A glutamine makes a distinctive landmark on this target, a phage integrase N-terminal SAM-like domain-containing protein from Moorellaceae. It sits beside a largely hydrophobic, helical surface and hydrogen bonds to the backbone of our starting design, a 75-residue minibinder. None of these binders has been made or tested, so structures and binding effects alike are computed predictions.

Target sequence: MTGIERNLVIQFEKIAKHVRENSFQSRKRYRWIFIQFLKFVAITYRLQNIKNLAEKHVIAYVTKLIDENKAQSTILSHLSVIRFYFTKIGLPEIAPNQEIFTMSKTLTKK

Starting binder: MSEAAAELLRRLREKLDEGERLLEENAPESSASSVVFDAIMLYLSMDDGSDEEVRELFRRLRRLLRRYPRRWRRQ

Here is the predicted structure of the unmutated complex.
């Protein structure tokens, strides 16, 4: 793990240790997912400050997962975790337009 | 194809058209990222199925996404 990666992970861990929502096992998996996202952003953007995370970094990460042929359900799980932690570290919420959000929820059930 | 699936496909096509236009016009990152994120959410809501039209739109999405990080990463 590079120094840039370690720096972002340390910043996240300082915040995440105070997040007590969800079961103990869920928190462990959620933290692992978010750390994967942070490692990607650290290398790709050389991001130094966790507060500079933005929607473009999330889109780039999802693009990587799509390119790796990850299942849509896997990508959705990662995105849900990323959106959750954005709110916990004080970043603006990442959500689709309301029309798309409503359509997405309703129609994913088929 | 169901009416619901057809609506998703039409909306995805609209978002891809807009995203591609924004890239060609050098639009601000904030405008383009919103459109691209909407396209991703529509993609994640759709069954990949066997429909060739759906697969074509997914190929368009992959192309758009590869251009998006390269184009706006440096702005």

The binder has three helices. Helix 1 lies against the target's I100, M103 and L107. Helix 2 runs through the middle of the site, from the target's E55 and I59 to that glutamine, Q72. Helix 3 covers the target's K56, T63 and I66.

Each candidate makes one or two replacements in the parent, the best binder so far, and is compared with it. Replacements carry forward only when a candidate becomes the new parent.

Q: What happens with L42→R, in helix 2 of the binder?

A: The candidate is predicted to bind much more weakly. Leucine packs against the target's I100, whereas arginine only grazes it. Binder helix 1 also loses its contacts with the target's L107 and its salt bridge to E99. A long, charged side chain probably fits poorly on this hydrophobic spot and may unsettle the neighboring helix.

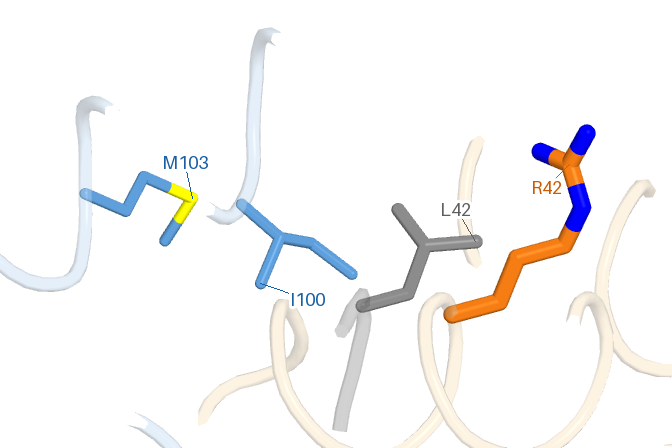
L42→R beside target residues I100 and M103, with the old side chain in gray, the new one in orange and the target's residues in blue. In every panel, a dashed line is a polar contact in that particular model; the discussion ignores those that don't recur across predictions.

Q: How does the binder fare with D38→M in helix 2 and F58→H in helix 3?

A: Predicted binding is weaker. The binder's D38 hydrogen bonds to both the side chain and backbone of the target's N97. Methionine packs on the target's P96 and I100 but cannot keep those bonds. Position 58 just brushes the target's Q72 with either ring. The lost hydrogen bonds are a plausible cause, though the histidine may contribute too.

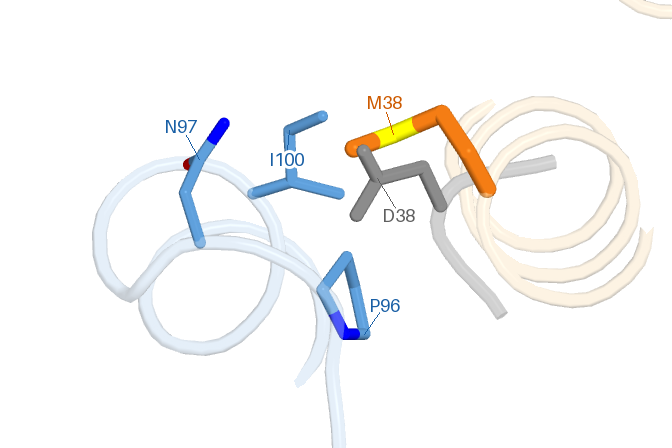
D38→M with the target's P96, N97 and I100.

Q: What about two tryptophans, K15→W in helix 1 and R62→W in helix 3?

A: This pair is predicted to bind far more weakly. The binder's K15 rests on the target's I100, which W15 hardly reaches. At binder position 62, tryptophan still packs on the target's I66 but loses arginine's hydrogen bond to that residue's backbone. Helix 2 also loses contact with the target's V62 and L79. One or both rings may be too bulky to let the helices settle.

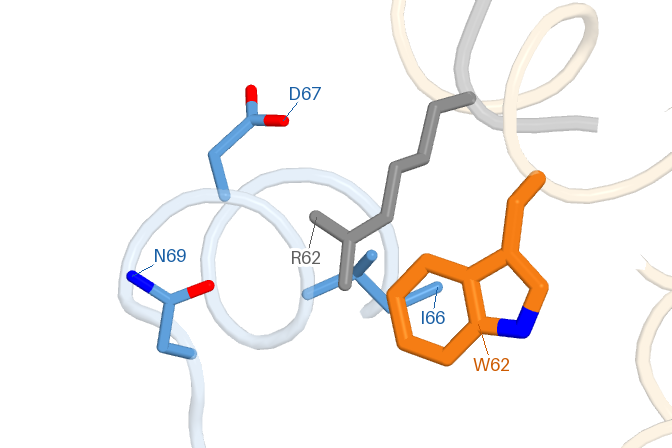
R62→W near the target's I66, D67 and N69.

Q: What comes of Y43→L in helix 2 together with F58→Y in helix 3?

A: Binding is predicted to be much weaker, and the candidate cannot be placed on the target with confidence. In the parent, Y43 packs on the target's I66 and Q72 and makes a backbone hydrogen bond to Q72, while F58 is peripheral. Losing the large tyrosine ring is a reasonable suspect, but there are no reliable new contacts to read, and either replacement could be responsible.

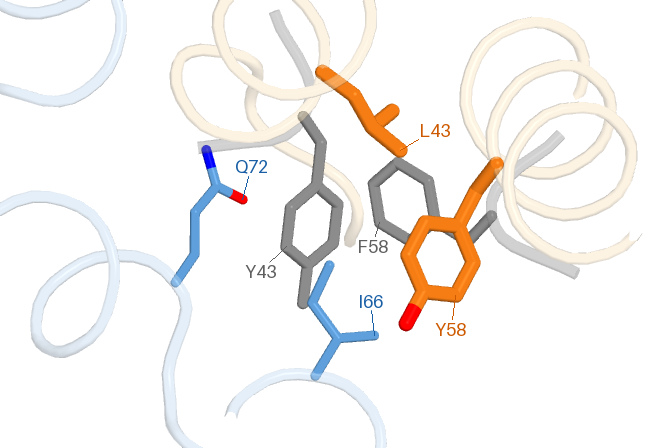
Y43→L and F58→Y with the target's I66 and Q72.

Q: How do F37→M and S45→G, both in helix 2, compare with the parent?

A: The candidate is predicted to bind about as tightly. The binder's F37 lies among the target's I59, L79, I94, A95 and P96. Methionine keeps I59 and P96 and shifts toward E55 and V58. Glycine gives up serine's hydrogen bond to the target's S104, but the backbone of binder M41 now bonds to that residue, perhaps compensating.

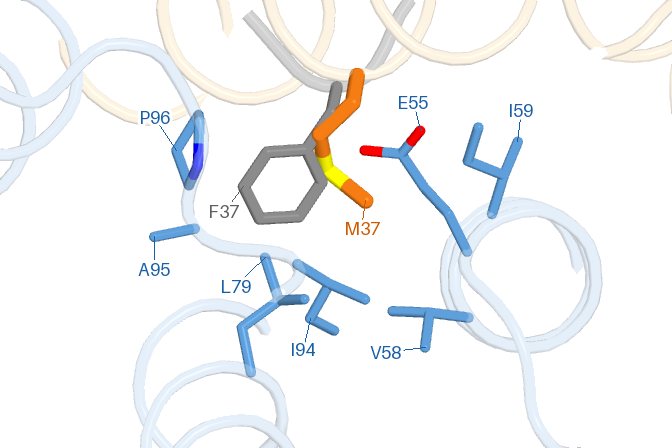
F37→M among the target's E55, V58, I59, L79, I94, A95 and P96.

Q: What does L65→V do in helix 3?

A: It leaves predicted binding essentially unchanged. Valine keeps leucine's contact with the target's T63 and adds I66. Elsewhere, the start of binder helix 2 loses contacts with the target's E55 and K56. Either hydrophobic side chain seems adequate here.

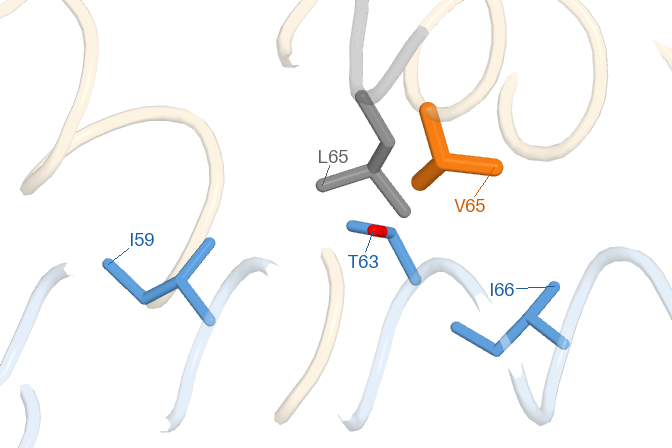
L65→V beside the target's I59, T63 and I66.

Q: What is the effect of R11→L in helix 1 with M41→D in helix 2?

A: This candidate is predicted to bind more tightly, and it becomes the parent. The binder's M41 packs on the target's P96, whereas aspartate forms a salt bridge with the target's R83 and touches I100. At binder position 11, leucine gives up arginine's salt bridge to the target's E99 but stays on M103. Binder F37 shifts toward the target's E55 and V58, away from L79, A95 and P96.

Pairing an acid with R83 is an appealing explanation, since a charge bordered by hydrophobic residues benefits from a partner. Leucine also suits a methionine neighbor, however, and neither replacement is tried alone.

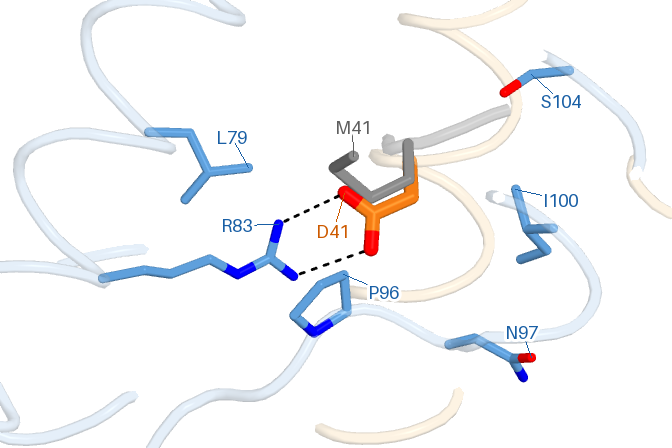
M41→D with the target's L79, R83, P96, N97, I100 and S104.

Q: What follows from D47→K, a charge reversal in the binder loop after helix 2?

A: The prediction shows no real change in binding. Aspartate has no lasting contact with the target, and lysine only skims the target's Q72. The position is probably too far from the interface for its charge to matter much.

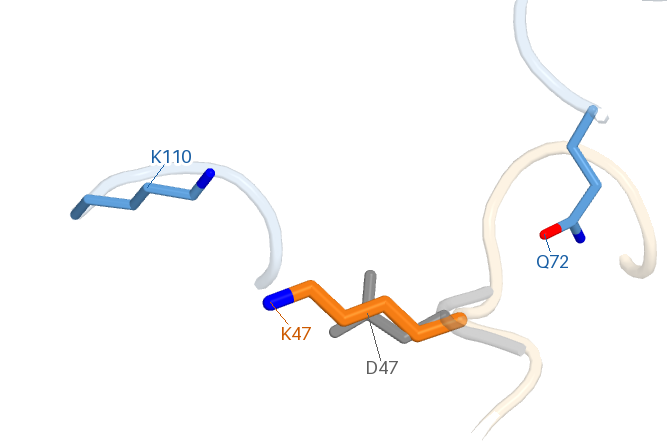
D47→K near the target's Q72 and K110.

Q: How does F37→M in helix 2 fare alongside R73→S in the binder's tail?

A: Predicted binding stays level with the parent. Phenylalanine contacts the target's E55, V58, I59 and I94, while methionine packs on E55 and L79. The binder's I40 picks up the target's I59, which may offset the loss. Binder position 73 makes only a glancing contact either way, with the target's T44 before and Y45 after.

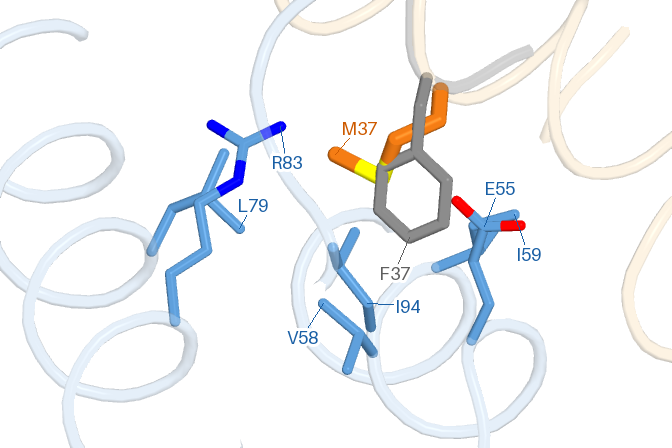
F37→M with the target's E55, V58, I59, L79, R83 and I94.

Q: What happens with P69→V in helix 3?

A: The binder is predicted to bind more tightly, and this candidate takes over as parent. Proline makes no steady contact with the target, but valine packs on the target's A60 and T63. Binder F37 and I40 also gain contacts with the target's L79 and I59, respectively, although binder S33 loses its hydrogen bond to the target's E55.

A compact hydrophobic side chain probably fits well against the methyl groups of alanine and threonine. Removing proline also restores a backbone NH, which may steady the helix.

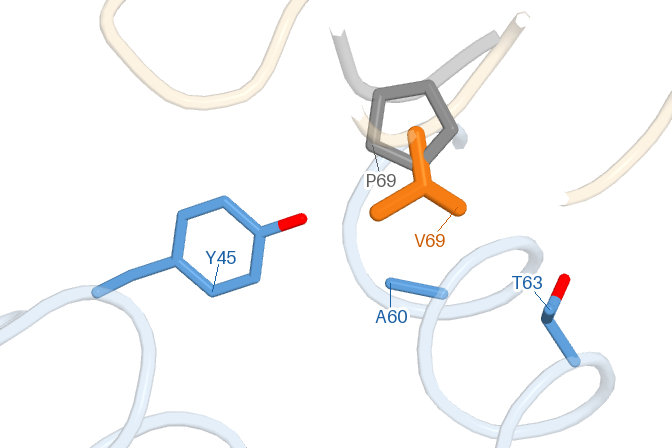
P69→V beside the target's Y45, A60 and T63.

Q: What does F58→L change in helix 3?

A: Predicted binding barely moves. Phenylalanine grazes the target's Q72, and leucine grazes I66 instead. Binder Y43 loses its contact with the target's I66, while binder D48 gains one with Q72. Position 58 apparently does not need an aromatic ring.

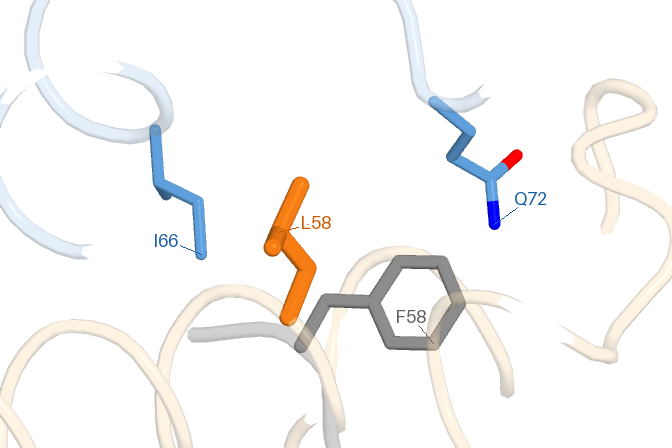
F58→L near the target's I66 and Q72.

Q: How about larger side chains on helix 1, A4→I and E7→W?

A: The pair is predicted to bind about as well as the parent. Isoleucine extends alanine's contact with the target's L107 to M103 and T106, and tryptophan keeps glutamate's contact with M103 while adding E99. Meanwhile, binder L8 and L11 lose their hold on the target's L107 and M103, respectively. The new packing seems to displace the old.

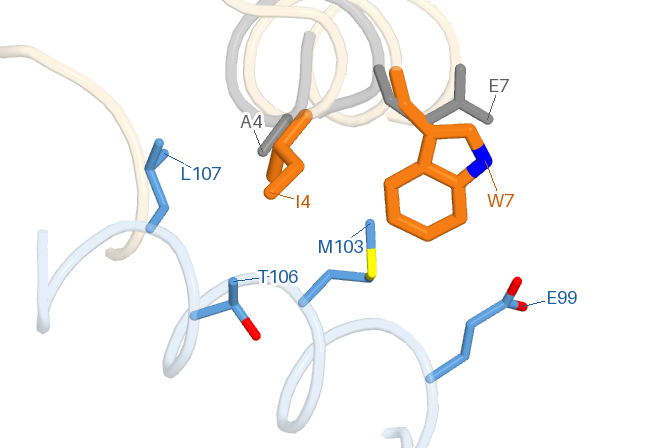
A4→I and E7→W with the target's E99, M103, T106 and L107.

Q: What does F37→M do on its own?

A: The candidate is predicted to bind with similar strength. Methionine retains phenylalanine's contacts with the target's E55, L79 and I94, but not V58 or I59. With no second replacement to mask its effect, this suggests that a flexible hydrophobic chain can stand in for the ring.

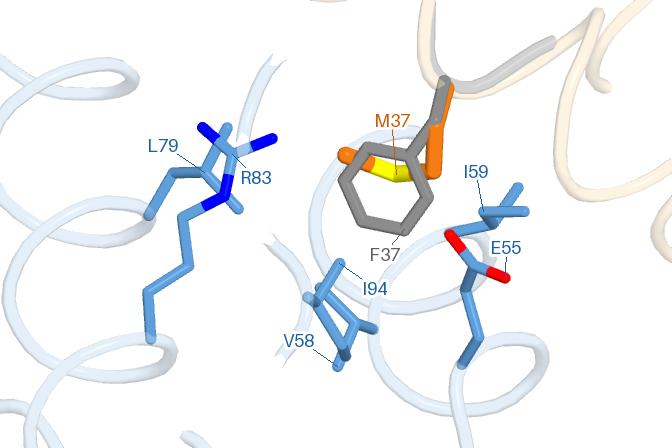
F37→M amid the target's E55, V58, I59, L79, R83 and I94.

Q: What results from E29→D and S33→I, at the start of helix 2?

A: No clear difference in binding is predicted. The shorter aspartate scarcely reaches the target's K56, which glutamate packs against. Isoleucine packs on the target's E55, which serine only brushes. On helix 3, binder W72 takes over from Y68 against the target's K56 and I59. These exchanges appear to balance.

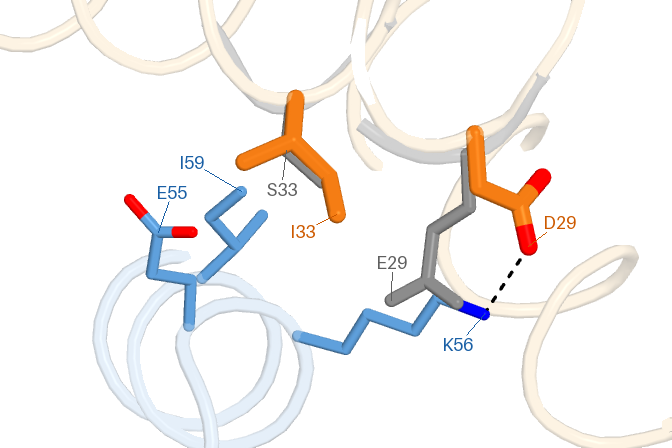
S33→I and E29→D beside the target's E55, K56 and I59.

Q: How does the binder respond to L8→E in helix 1 and D47→E in the loop after helix 2?

A: Its predicted binding is much the same. Leucine packs on the target's M103 and L107, while glutamate loses both and merely skims S104. Either acid at binder position 47 stays at the fringe of the target's Q72. The contacts do not explain why losing that hydrophobic packing costs so little.

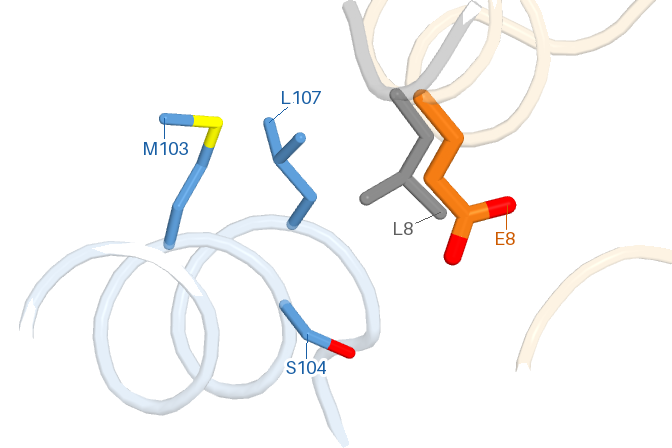
L8→E with the target's M103, S104 and L107.

Q: What about E29→F in helix 2?

A: This one is predicted to bind neither more tightly nor more weakly. The ring keeps glutamate's contact with the target's K56 and adds E55, to which binder S33 hydrogen bonds again. However, binder F37, I40 and Y68 lose contacts with the target's L79, I59 and K56, respectively. Gains at this charged rim may be cancelled by looser packing elsewhere.

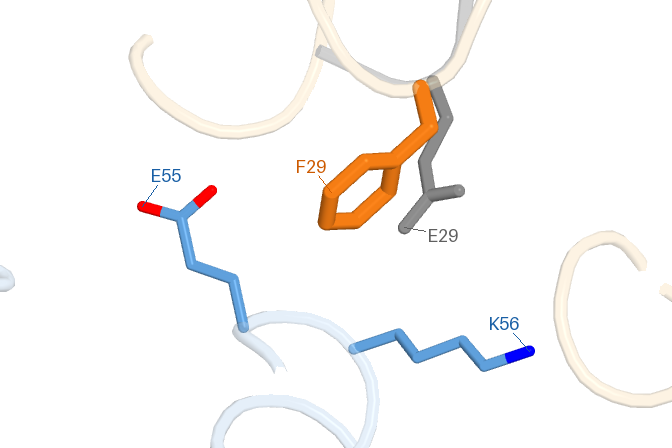
E29→F against the target's E55 and K56.

Q: What happens with M46→A, just past the end of helix 2?

A: Predicted binding holds steady. Both residues hydrogen bond to the target's Q72 through the binder backbone. That bond does not use the side chain, which likely explains why alanine serves as well as methionine.

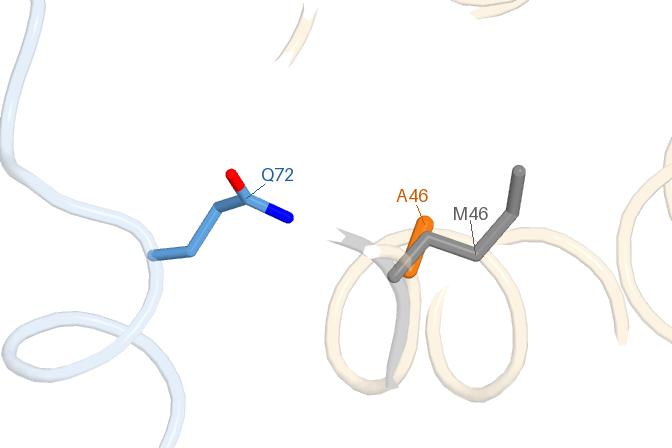
M46→A next to the target's Q72.

Q: What do E7→Y in helix 1 and S45→N in helix 2 bring?

A: Together they are predicted to bind about as tightly as the parent. Tyrosine keeps glutamate's contact with the target's M103 and hydrogen bonds to E99, though binder L11 loses M103. Asparagine hydrogen bonds to the target's S104, which serine only grazes in this parent. New hydrogen bonds may bring little when the same groups could bond to water instead.

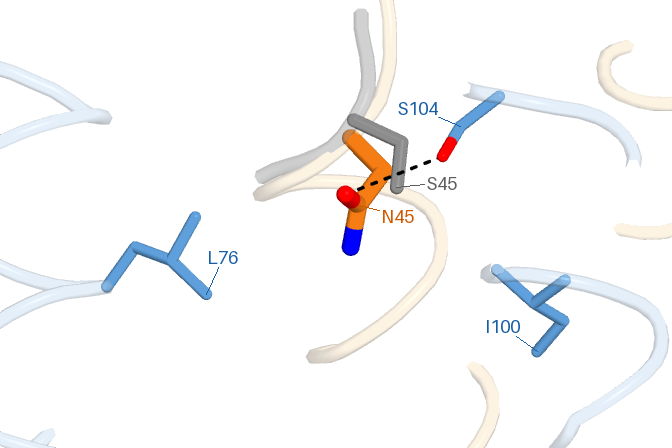
S45→N with the target's L76, I100 and S104.

Q: How do L8→V in helix 1 and R66→K in helix 3 turn out?

A: Binding is predicted to be roughly unchanged. Valine preserves leucine's packing on the target's M103 and L107. Lysine loses arginine's salt bridge to the target's D67, and binder D38 loses its hydrogen bond to the target's N97. Neither link appears essential here, which cautions against blaming the earlier D38→M result on hydrogen bonds alone.

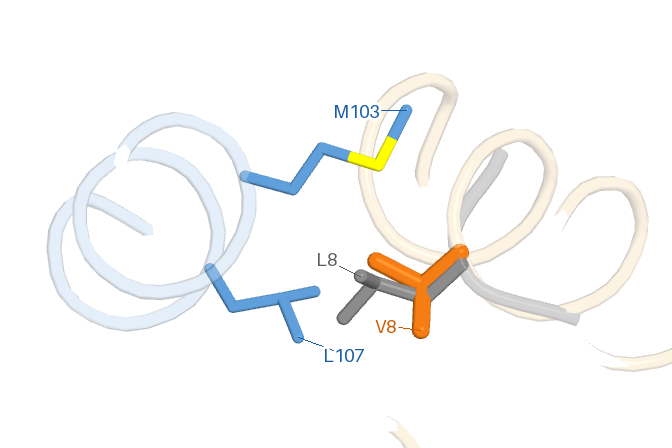
L8→V beside the target's M103 and L107.

The best design overall carries R11→L, M41→D and P69→V. It is predicted to bind much more tightly than the starting binder, and its interface is modelled with confidence.

Final binder: MSEAAAELLRLLREKLDEGERLLEENAPESSASSVVFDAIDLYLSMDDGSDEEVRELFRRLRRLLRRYVRRWRRQ

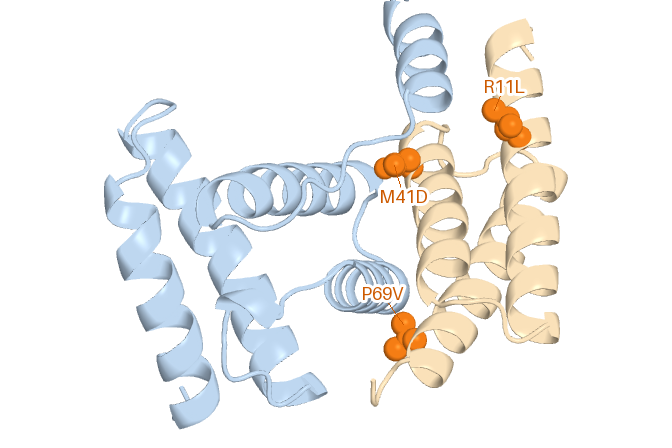
The final complex, with the target in pale blue, the binder in pale orange and the side chains that differ from the start as orange spheres.

So what does this target want from a binder? The predictions favor a hydrophobic face along helix 2. Binder V36 and I40 cover the target's I59, L42 sits on I100, and L44 meets I75 and L76. Binder position 37 takes phenylalanine or methionine against the target's L79 and I94. On helix 3, the predictions favor valine over proline at position 69, facing the target's A60 and T63, with leucine or valine at 65.

A few polar contacts accompany that packing. The favored design places binder D41 against the target's R83, a gain shared with L11 on the target's M103. It also keeps binder D38 near the target's N97, and binder Y43 across the target's I66 and Q72, with backbone hydrogen bonds to Q72 from positions 43 and 46.

The clearest thing to avoid is arginine at binder position 42. The predictions also disfavor the pairs K15→W with R62→W, Y43→L with F58→Y and, less strongly, D38→M with F58→H, though the blame within each is unresolved. The start of helix 1, the start of helix 2 and the loop after it are forgiving, but extra bulk or hydrogen bonds at these edges bring no predicted gain in binding.